A lysine on a helix of arsenate reductase offers a binder both a positive charge and a hydrocarbon stem. Beside it lies a strand bearing a phenylalanine. Our binder, a nanobody, meets this site with its CDR3 loop.

Target: MIVYGIPNCNTVKKAMTWLTDNGFKPEFHNFKKSGITAAKLHEWCAVFGWEKVLNKKGTTWRTLSPEQQAAVVDEESAVQLLLETTSAIKRPIVEVDDKAVLISFDEAQYQSVLK

Starting nanobody: QVQLVESGGGLVQAGGSLRLSCAASGRTSSLKIMGWFRQAQGKEREFVATIAWTRGKIYYTNSVKGRFTISRDDATNTVYLQMNSLKPEDTAIYYCAATTFYYRGEYLEPDEMDYWGQGTQVTVSS

Modelled complex:
């Protein structure tokens, strides 16, 4: 089990704590340390949709220029932005056996999917 | 919660050796990785060495490989840093640190640590 995100994010910490408390042994992938590949981002967009993987509700998106925002219109343009700006990736992403199964944190959704 | 207490710092001449100790106490069963960071005057805190509690996997920053050795004592929850062939650029405050999660990669970032010691000064004179 791999959890992707940034450390010291409240949502990421809640997810990691819940997983540990429920007997899972997650390994954490830190975007700021290791980045992310285009291939992985495309896998996540195939599972969740690129509009869900791109966090348009956060400060990172809102600080982009109108031109930068307008350039993001599909999966390919979203992936190019996220490669340059990993802080705009919706987090955490939870993978089990190299397959994305959860995005963000919702305790009921985690219980439904993992138990 | 976990407390980390460092000891063993001091003043040493270049080429000398020091051994740092870090004793962990409290809820130590949750710890996954322990190690050492350092902060030189006017610089950011940087990774030095870590040891994973499970499987004992060890990582070093490149500038200390072959000179520093990290080890642990499971009975006492203590981690050691044997520092040999010390250089003036090794002068820093050395911090013990620990985390309750496993992280991917060969090094850890300061923001990945859950607990910090108070630090111990190591000064290497020319």
């Amino acid at each position: 089990m791999i959890v992707y995100g940034i450390p010291n994010c409240n949502t990421v910490k809640k997810a990691m704590t819940w997983l540990t408390d429920n007997g899972f042994k997650p390994e954490f992938h830190n975007f700021k340390k290791s980045g992310i590949t285009a291939a992985k981002l495309h896998e996540w967009c195939a599972v969740f949709g690129w509009e869900k993987v791109l966090n348009k509700k956060g400060t990172t998106w809102r600080t982009l220029s109108p031109e930068q925002q307008a350039a993001v219109v599909d999966e390919e343009s979203a992936v190019q932005l996220l490669l340059e700006t990993t802080s705009a990736i919706k987090r955490p992403i939870v993978e089990v056996d190299d397959k994305a199964v959860l995005i963000s944190f919702d305790e009921a959704q985690y219980q439904s999917v993992l138990k | 919660q976990v407390q980390l207490v460092e000891s063993g710092g001091g003043l040493v001449q270049a080429g000398g050796s020091l051994r740092l100790s870090c004793a962990a106490s409290g809820r130590t069963s949750s710890l996954k990785i322990m190690g050492w960071f350092r902060q030189a005057q006017g610089k950011e805190r940087e990774f030095v060495a870590t040891i994973a509690w499970t499987r004992g996997k060890i990582y070093y920053t490149n500038s200390v490989k072959g000179r520093f050795t990290i080890s642990r004592d499971d009975a006492t929850n203590t981690v050691y840093l044997q520092m040999n062939s010390l250089k003036p650029e090794d002068t820093a405050i050395y911090y013990c640190a620990a985390t309750t999660f496993y992280y991917r990669g060969e090094y850890l970032e300061p923001d990945e640590m859950d607990y910090w010691g108070q630090g111990t000064q190591v000064t290497v004179s020319s």

Numbering is sequential along each chain, not an antibody scheme; here, residues below 40 are the target's and those above 50 the nanobody's. All structures and binding effects are computed estimates that await experimental confirmation.

That lysine, Lys33, touches the nanobody's Arg104, Tyr107, Glu109 and Glu112. Tyr102 and Arg104 form backbone hydrogen bonds with the target's Phe28, while Phe101 rests on Met16. Each trial edits the baseline, the best design so far.

Problem: Is the tyrosine 107 to isoleucine variant worth pursuing for binding?

Solution: Not for binding, which is predicted to be about unchanged. Isoleucine loses the ring's packing against the target's Lys33 but keeps the backbone hydrogen bond, suggesting that the ring adds little. The baseline stays.

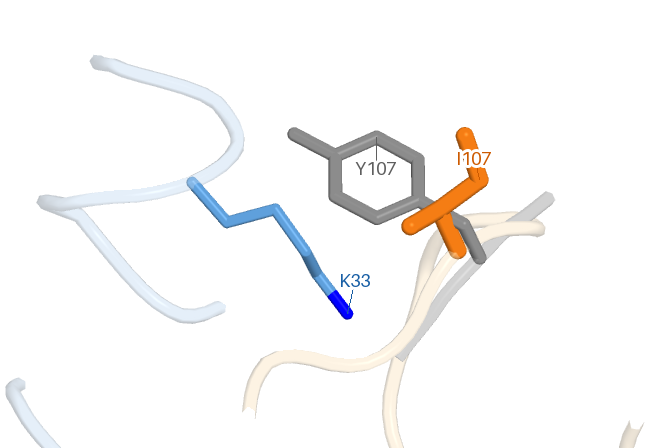
Tyrosine 107 to isoleucine near Lys33, with the old side chain gray, the new one orange and target residues blue. Each close-up shows one of several predicted models, with close polar atoms joined by dashes; the text follows the consensus of the predictions, so the two can differ.

Problem: Is binding impaired by tyrosine 102 to isoleucine, tyrosine 103 to tryptophan and aspartate 111 to methionine?

Solution: Yes, it is predicted to suffer, and we keep the baseline. Both tyrosines engage the target's Phe28, and Asp111 forms a salt bridge with Lys32. The variant has no reliable pose, so we cannot tell which contact gives way.

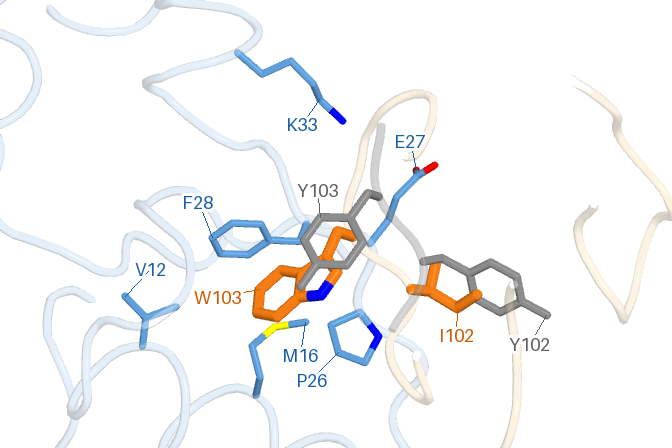
Tyrosine 102 to isoleucine and tyrosine 103 to tryptophan, overlaid on the baseline pose near Met16, Glu27 and Phe28.

Problem: Quick sanity check on glutamate 109 to leucine: gain, loss, or wash?

Solution: A predicted gain, and leucine enters the baseline. Both side chains pack against the target's Lys33. The glutamate shows no salt bridge there, so leucine probably suits the lysine's stem better, sparing the cost of shielding a charge from water.

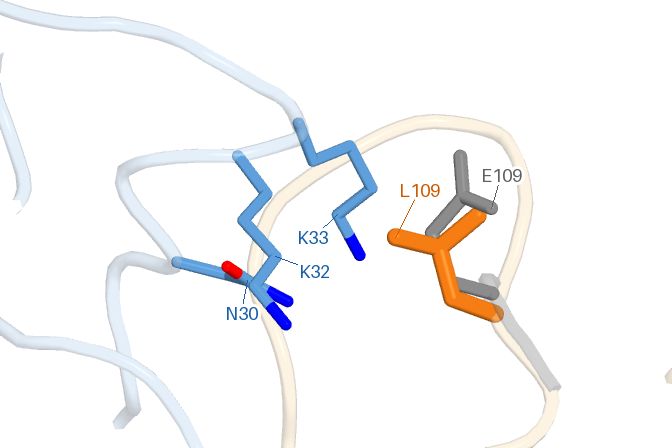
Glutamate 109 to leucine near Asn30, Lys32 and Lys33.

Problem: With Leu109 in place, is tyrosine 107 to isoleucine worth pursuing?

Solution: No, predicted binding hardly moves. Again the packing on Lys33 goes and the backbone bond survives. Tyrosine stays.

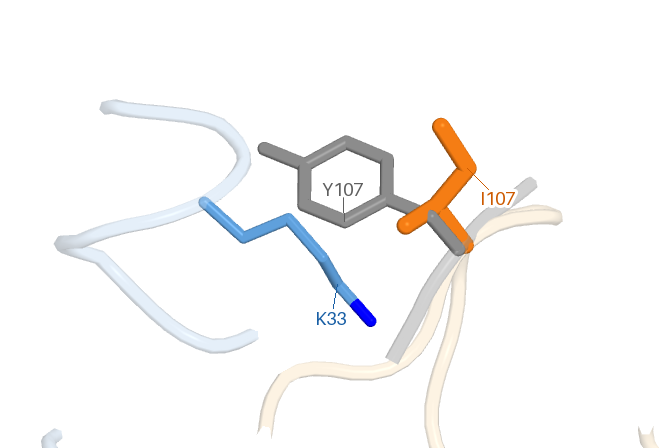
Tyrosine 107 to isoleucine beside Lys33.

Problem: Is binding impaired by phenylalanine 101 to histidine with tyrosine 107 to serine?

Solution: No, it is predicted to be preserved, and the baseline stands. Histidine's ring still rests on the target's Met16. Serine keeps only the backbone bond to Lys33, while Arg104 gains a hydrogen bond to His29.

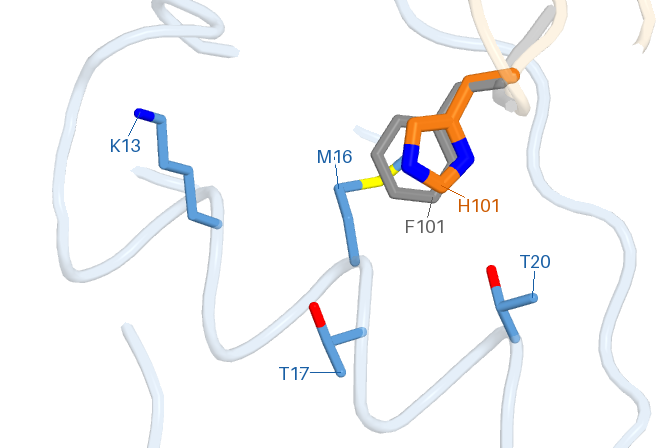
Phenylalanine 101 to histidine near Lys13, Met16, Thr17 and Thr20.

Problem: Tyrosine 102 to isoleucine, tyrosine 107 to lysine and aspartate 114 to tyrosine: gain, loss, or wash?

Solution: A large predicted loss, so we discard them. No dependable pose emerges. Plausibly, removing Asp114's salt bridge with the target's Lys13 hurts, as might a new positive charge beside Lys33. Isoleucine, which branches close to the backbone, could also disturb position 102's bond with Phe28.

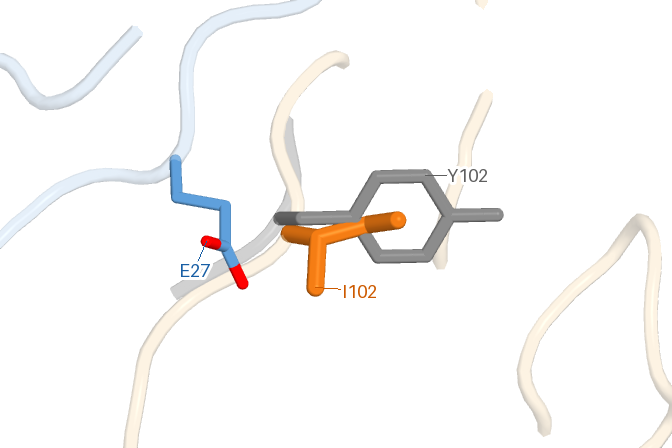
Tyrosine 102 to isoleucine beside Glu27.

Problem: Is a variant with tyrosine 103 to methionine, leucine 108 to aspartate and glutamate 112 to threonine worth pursuing?

Solution: No, it is predicted to bind far worse, and its placement is uncertain. In the baseline, Tyr103 packs on the target's Pro7 and Phe28, and Leu108 only grazes Lys33. Glu112 hydrogen-bonds to Asn30 and forms a salt bridge with Lys33. Short, neutral threonine cannot supply that bridge, though any of the edits may contribute.

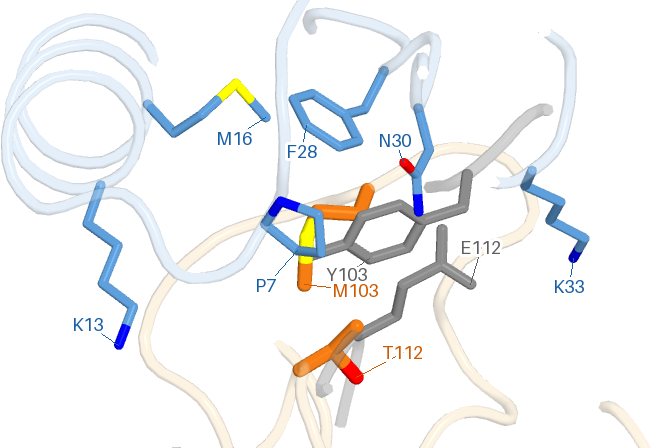
Tyrosine 103 to methionine and glutamate 112 to threonine near Pro7, Phe28, Asn30 and Lys33.

Problem: Is binding impaired by threonine 100 to proline, phenylalanine 101 to tryptophan and leucine 109 to glycine?

Solution: Yes, severely in the prediction, so none is kept. Thr100 makes no lasting contact, but proline could distort the loop beside Phe101's contact with Met16. Glycine removes the side chain lying against Lys33. Without a trustworthy pose, we cannot judge the edits separately.

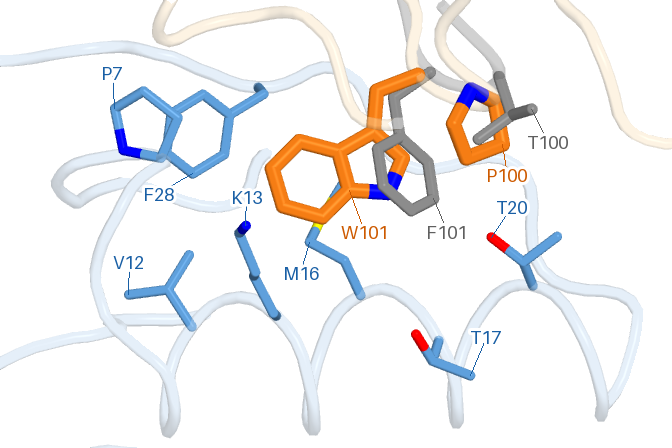
Threonine 100 to proline and phenylalanine 101 to tryptophan near Val12, Lys13, Met16 and Phe28.

Problem: Gain, loss, or wash for phenylalanine 101 to tyrosine, tyrosine 102 to asparagine and glutamate 112 to valine?

Solution: A heavy predicted loss, leaving the baseline as it is. These positions contact the target's Met16, Phe28 and Lys33, respectively, and the variant finds no convincing pose. Valine can reproduce neither of Glu112's polar bonds, making it a reasonable suspect among the three.

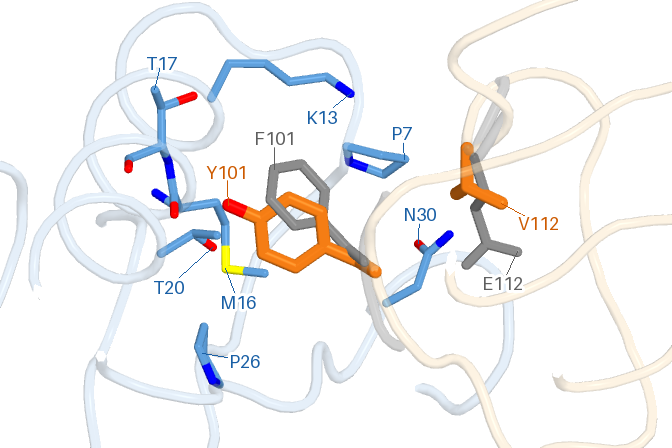
Phenylalanine 101 to tyrosine and glutamate 112 to valine, overlaid on the baseline pose near Pro7, Met16 and Asn30.

Problem: Is it worth pursuing alanine 52 to valine, phenylalanine 101 to tryptophan and glycine 105 to aspartate?

Solution: Yes, the variant is predicted to bind better and becomes the baseline. Where phenylalanine touches only Met16, tryptophan's larger ring also reaches the target's Pro7, Val12, Lys13 and Phe28, a mostly nonpolar patch. Asp105 packs on Lys33 and hydrogen-bonds to Ser34, where glycine has no steady contact. Position 52, in CDR2, stays clear of the target.

Elsewhere, Tyr102 now packs on Glu27 and Glu112 on Lys33, while Arg104 loses its bond to Lys33. Credit belongs to the group, but the earlier loss with Trp101 now seems more likely to reflect its companion edits.

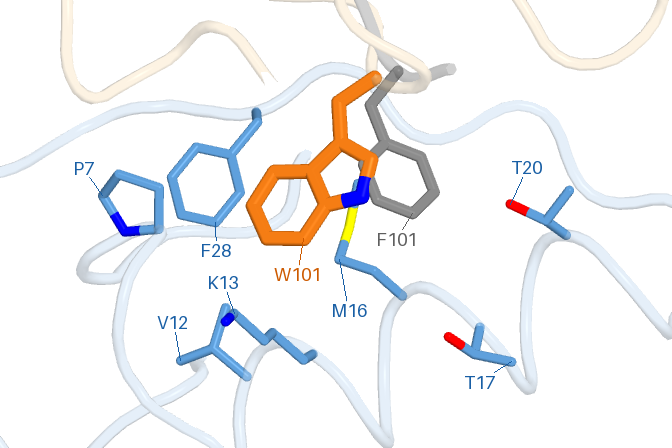
Phenylalanine 101 to tryptophan amid Pro7, Val12, Lys13, Met16 and Phe28.

Problem: Is binding impaired by threonine 54 to aspartate with isoleucine 58 to threonine?

Solution: Not at all; it is predicted to improve, and both carry forward. Neither CDR2 position touches the target consistently before or after, so contacts do not explain the gain.

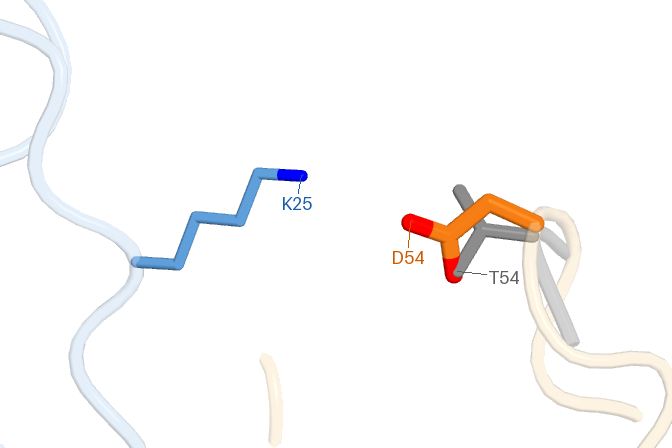
Threonine 54 to aspartate near Lys25.

Problem: Quick check on leucine 108 to arginine with aspartate 111 to phenylalanine: gain, loss, or wash?

Solution: A large predicted loss, and we drop both. In this baseline Leu108 just brushes Lys33, and Asp111 just brushes Asn8, so lost contacts explain little. The variant cannot be placed reliably, but adding a positive charge and removing a negative one may be unwelcome near the target's lysines.

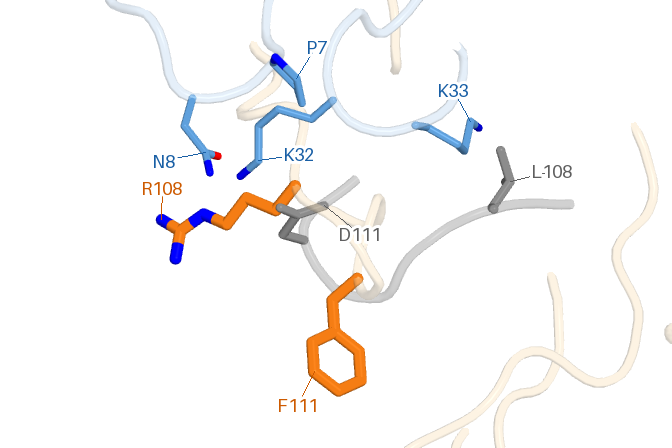
Leucine 108 to arginine and aspartate 111 to phenylalanine, overlaid on the baseline pose near Asn8, Lys32 and Lys33.

Problem: Is a variant with aspartate 54 to asparagine, arginine 55 to tyrosine and glutamate 112 to arginine worth pursuing?

Solution: No, predicted binding is far worse, with no credible pose. Asp54 has no steady partner, but the other edits remove the charges behind two salt bridges, Arg55 with the target's Glu27 and Glu112 with Lys33. Arginine at 112 may even repel that lysine.

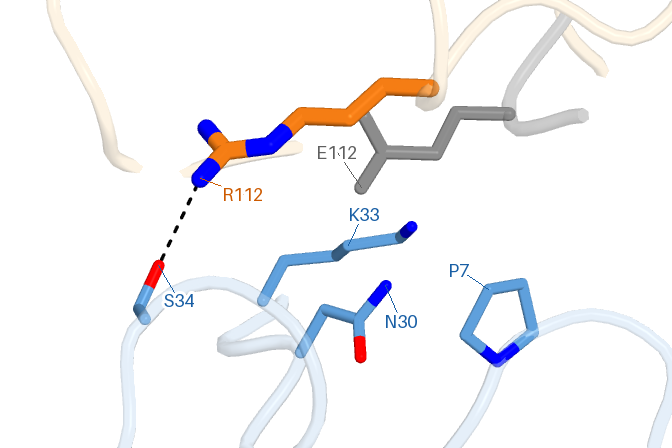
Glutamate 112 to arginine near Pro7, Asn30, Lys33 and Ser34.

Problem: Is binding impaired by lysine 57 to serine, glutamate 106 to proline and methionine 113 to leucine?

Solution: No, it is predicted to be enhanced, and all three join the baseline. None of these positions holds a contact before or after. Nearby, Asp105 trades its bond to Ser34 for a backbone hydrogen bond with Lys33, and Tyr107 stops packing on that lysine. Proline might steady the loop, but the contacts leave the cause open.

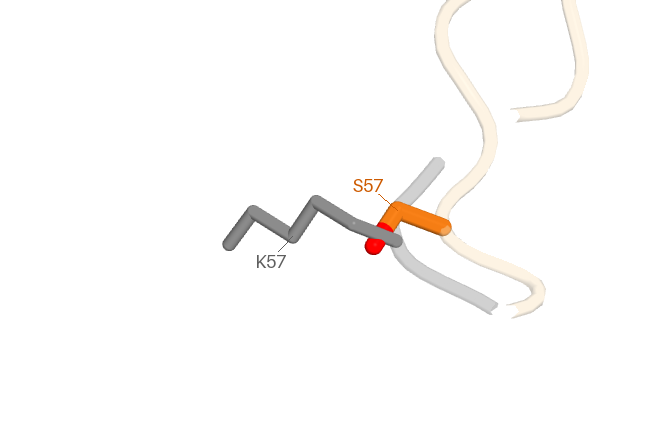
Lysine 57 to serine, with no target residue close enough to draw.

Problem: On this baseline, is tyrosine 107 to isoleucine a gain, a loss, or a wash?

Solution: A predicted wash, so tyrosine remains. Either residue now makes just the backbone bond to the target's Lys33, which apparently needs no ring.

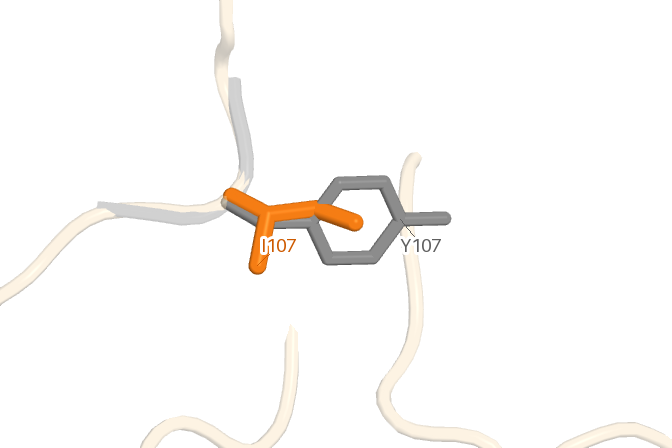
Tyrosine 107 to isoleucine, with no target residue within drawing range.

Problem: Are tyrosine 102 to phenylalanine, tyrosine 107 to glutamine and aspartate 111 to glutamine worth pursuing together?

Solution: Not for binding, which is predicted to stay about level. Phe102 keeps the packing on Glu27 and the backbone bond with Phe28, so the hydroxyl looks dispensable. Gln107 still bonds to Lys33. Gln111 gives up the salt bridge Asp111 makes with Lys32 in this baseline, suggesting that it too is optional.

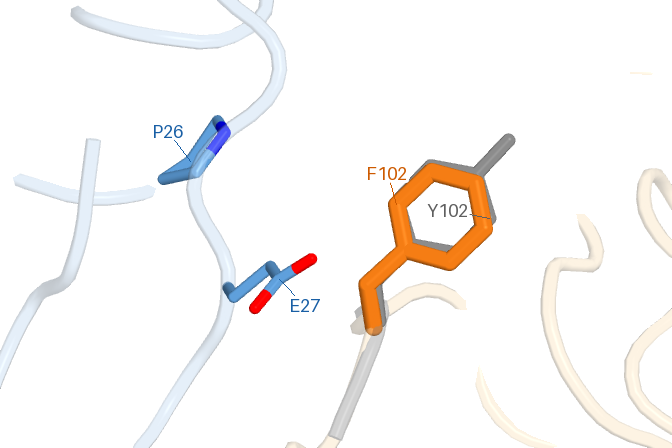
Tyrosine 102 to phenylalanine near Pro26 and Glu27.

Problem: Is binding impaired by tryptophan 53 to leucine?

Solution: No, the prediction shows it preserved. Neither side chain at this CDR2 position steadily engages the target, and the baseline keeps tryptophan.

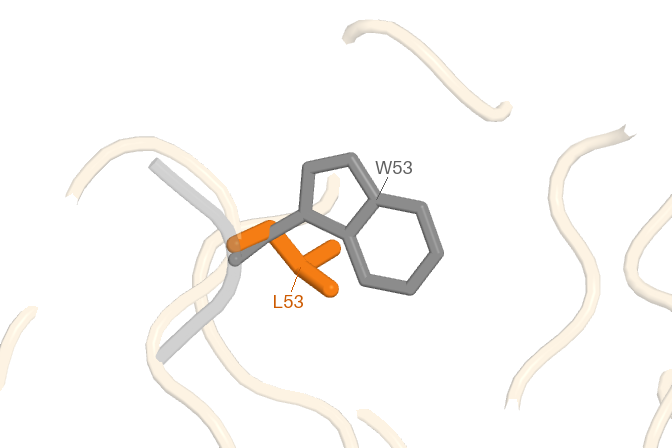
Tryptophan 53 to leucine, with no target residue near enough to show.

Problem: Tyrosine 102 to lysine, arginine 104 to leucine and aspartate 105 to isoleucine: gain, loss, or wash?

Solution: A large predicted loss, with no reliable pose. Tyr102 and Arg104 both bond to Phe28's backbone, and Arg104 packs on the target's Ile2, Glu27, Phe28 and His29. Asp105 by now forms a salt bridge with Lys33. The edits probably undermine both the strand and the lysine contacts, though we cannot apportion the damage.

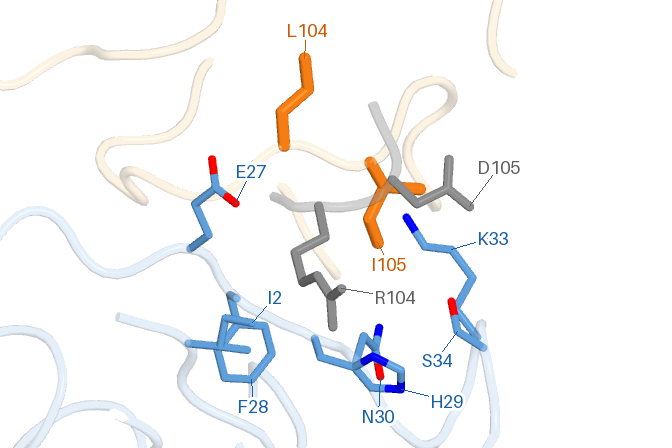
Arginine 104 to leucine and aspartate 105 to isoleucine, overlaid on the baseline pose near Ile2, Phe28, His29 and Lys33.

The baseline we still hold is the best design overall, with a confidently modelled interface and far better predicted binding than the start. It carries Val52, Asp54, Ser57, Thr58, Trp101, Asp105, Pro106, Leu109 and Leu113.

Final nanobody: QVQLVESGGGLVQAGGSLRLSCAASGRTSSLKIMGWFRQAQGKEREFVATIVWDRGSTYYTNSVKGRFTISRDDATNTVYLQMNSLKPEDTAIYYCAATTWYYRDPYLLPDELDYWGQGTQVTVSS

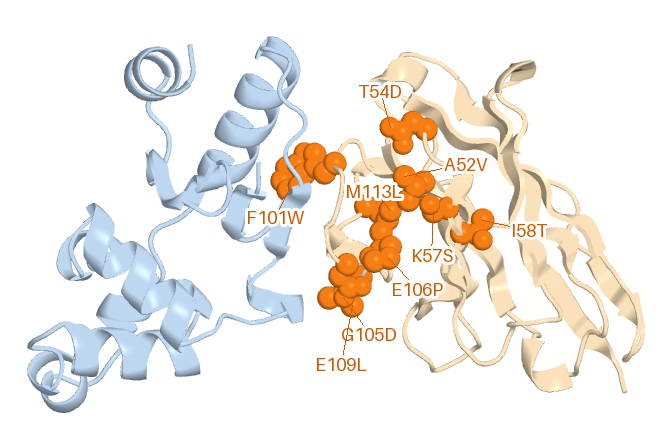
The final complex, with the target pale blue, the nanobody pale orange and side chains that differ from the start as orange spheres.

What does this target want? The predictions favor a CDR3 that pairs its backbone with the target's Phe28 through an aromatic residue at 102 and arginine at 104. Tyr103 packs alongside, and a large ring at 101 covers the patch around Met16. Around Lys33, they favor acidic side chains at 105 and 112 for its charge, and leucine at 109, probably for its stem. Position 107 works through its backbone and accepts several side chains, while 111 tolerates glutamine.

The predictions count against replacing Glu112, losing the ring at 102, or adding positive charge near the target's Lys32 and Lys33, although each warning rests on edits made in combination.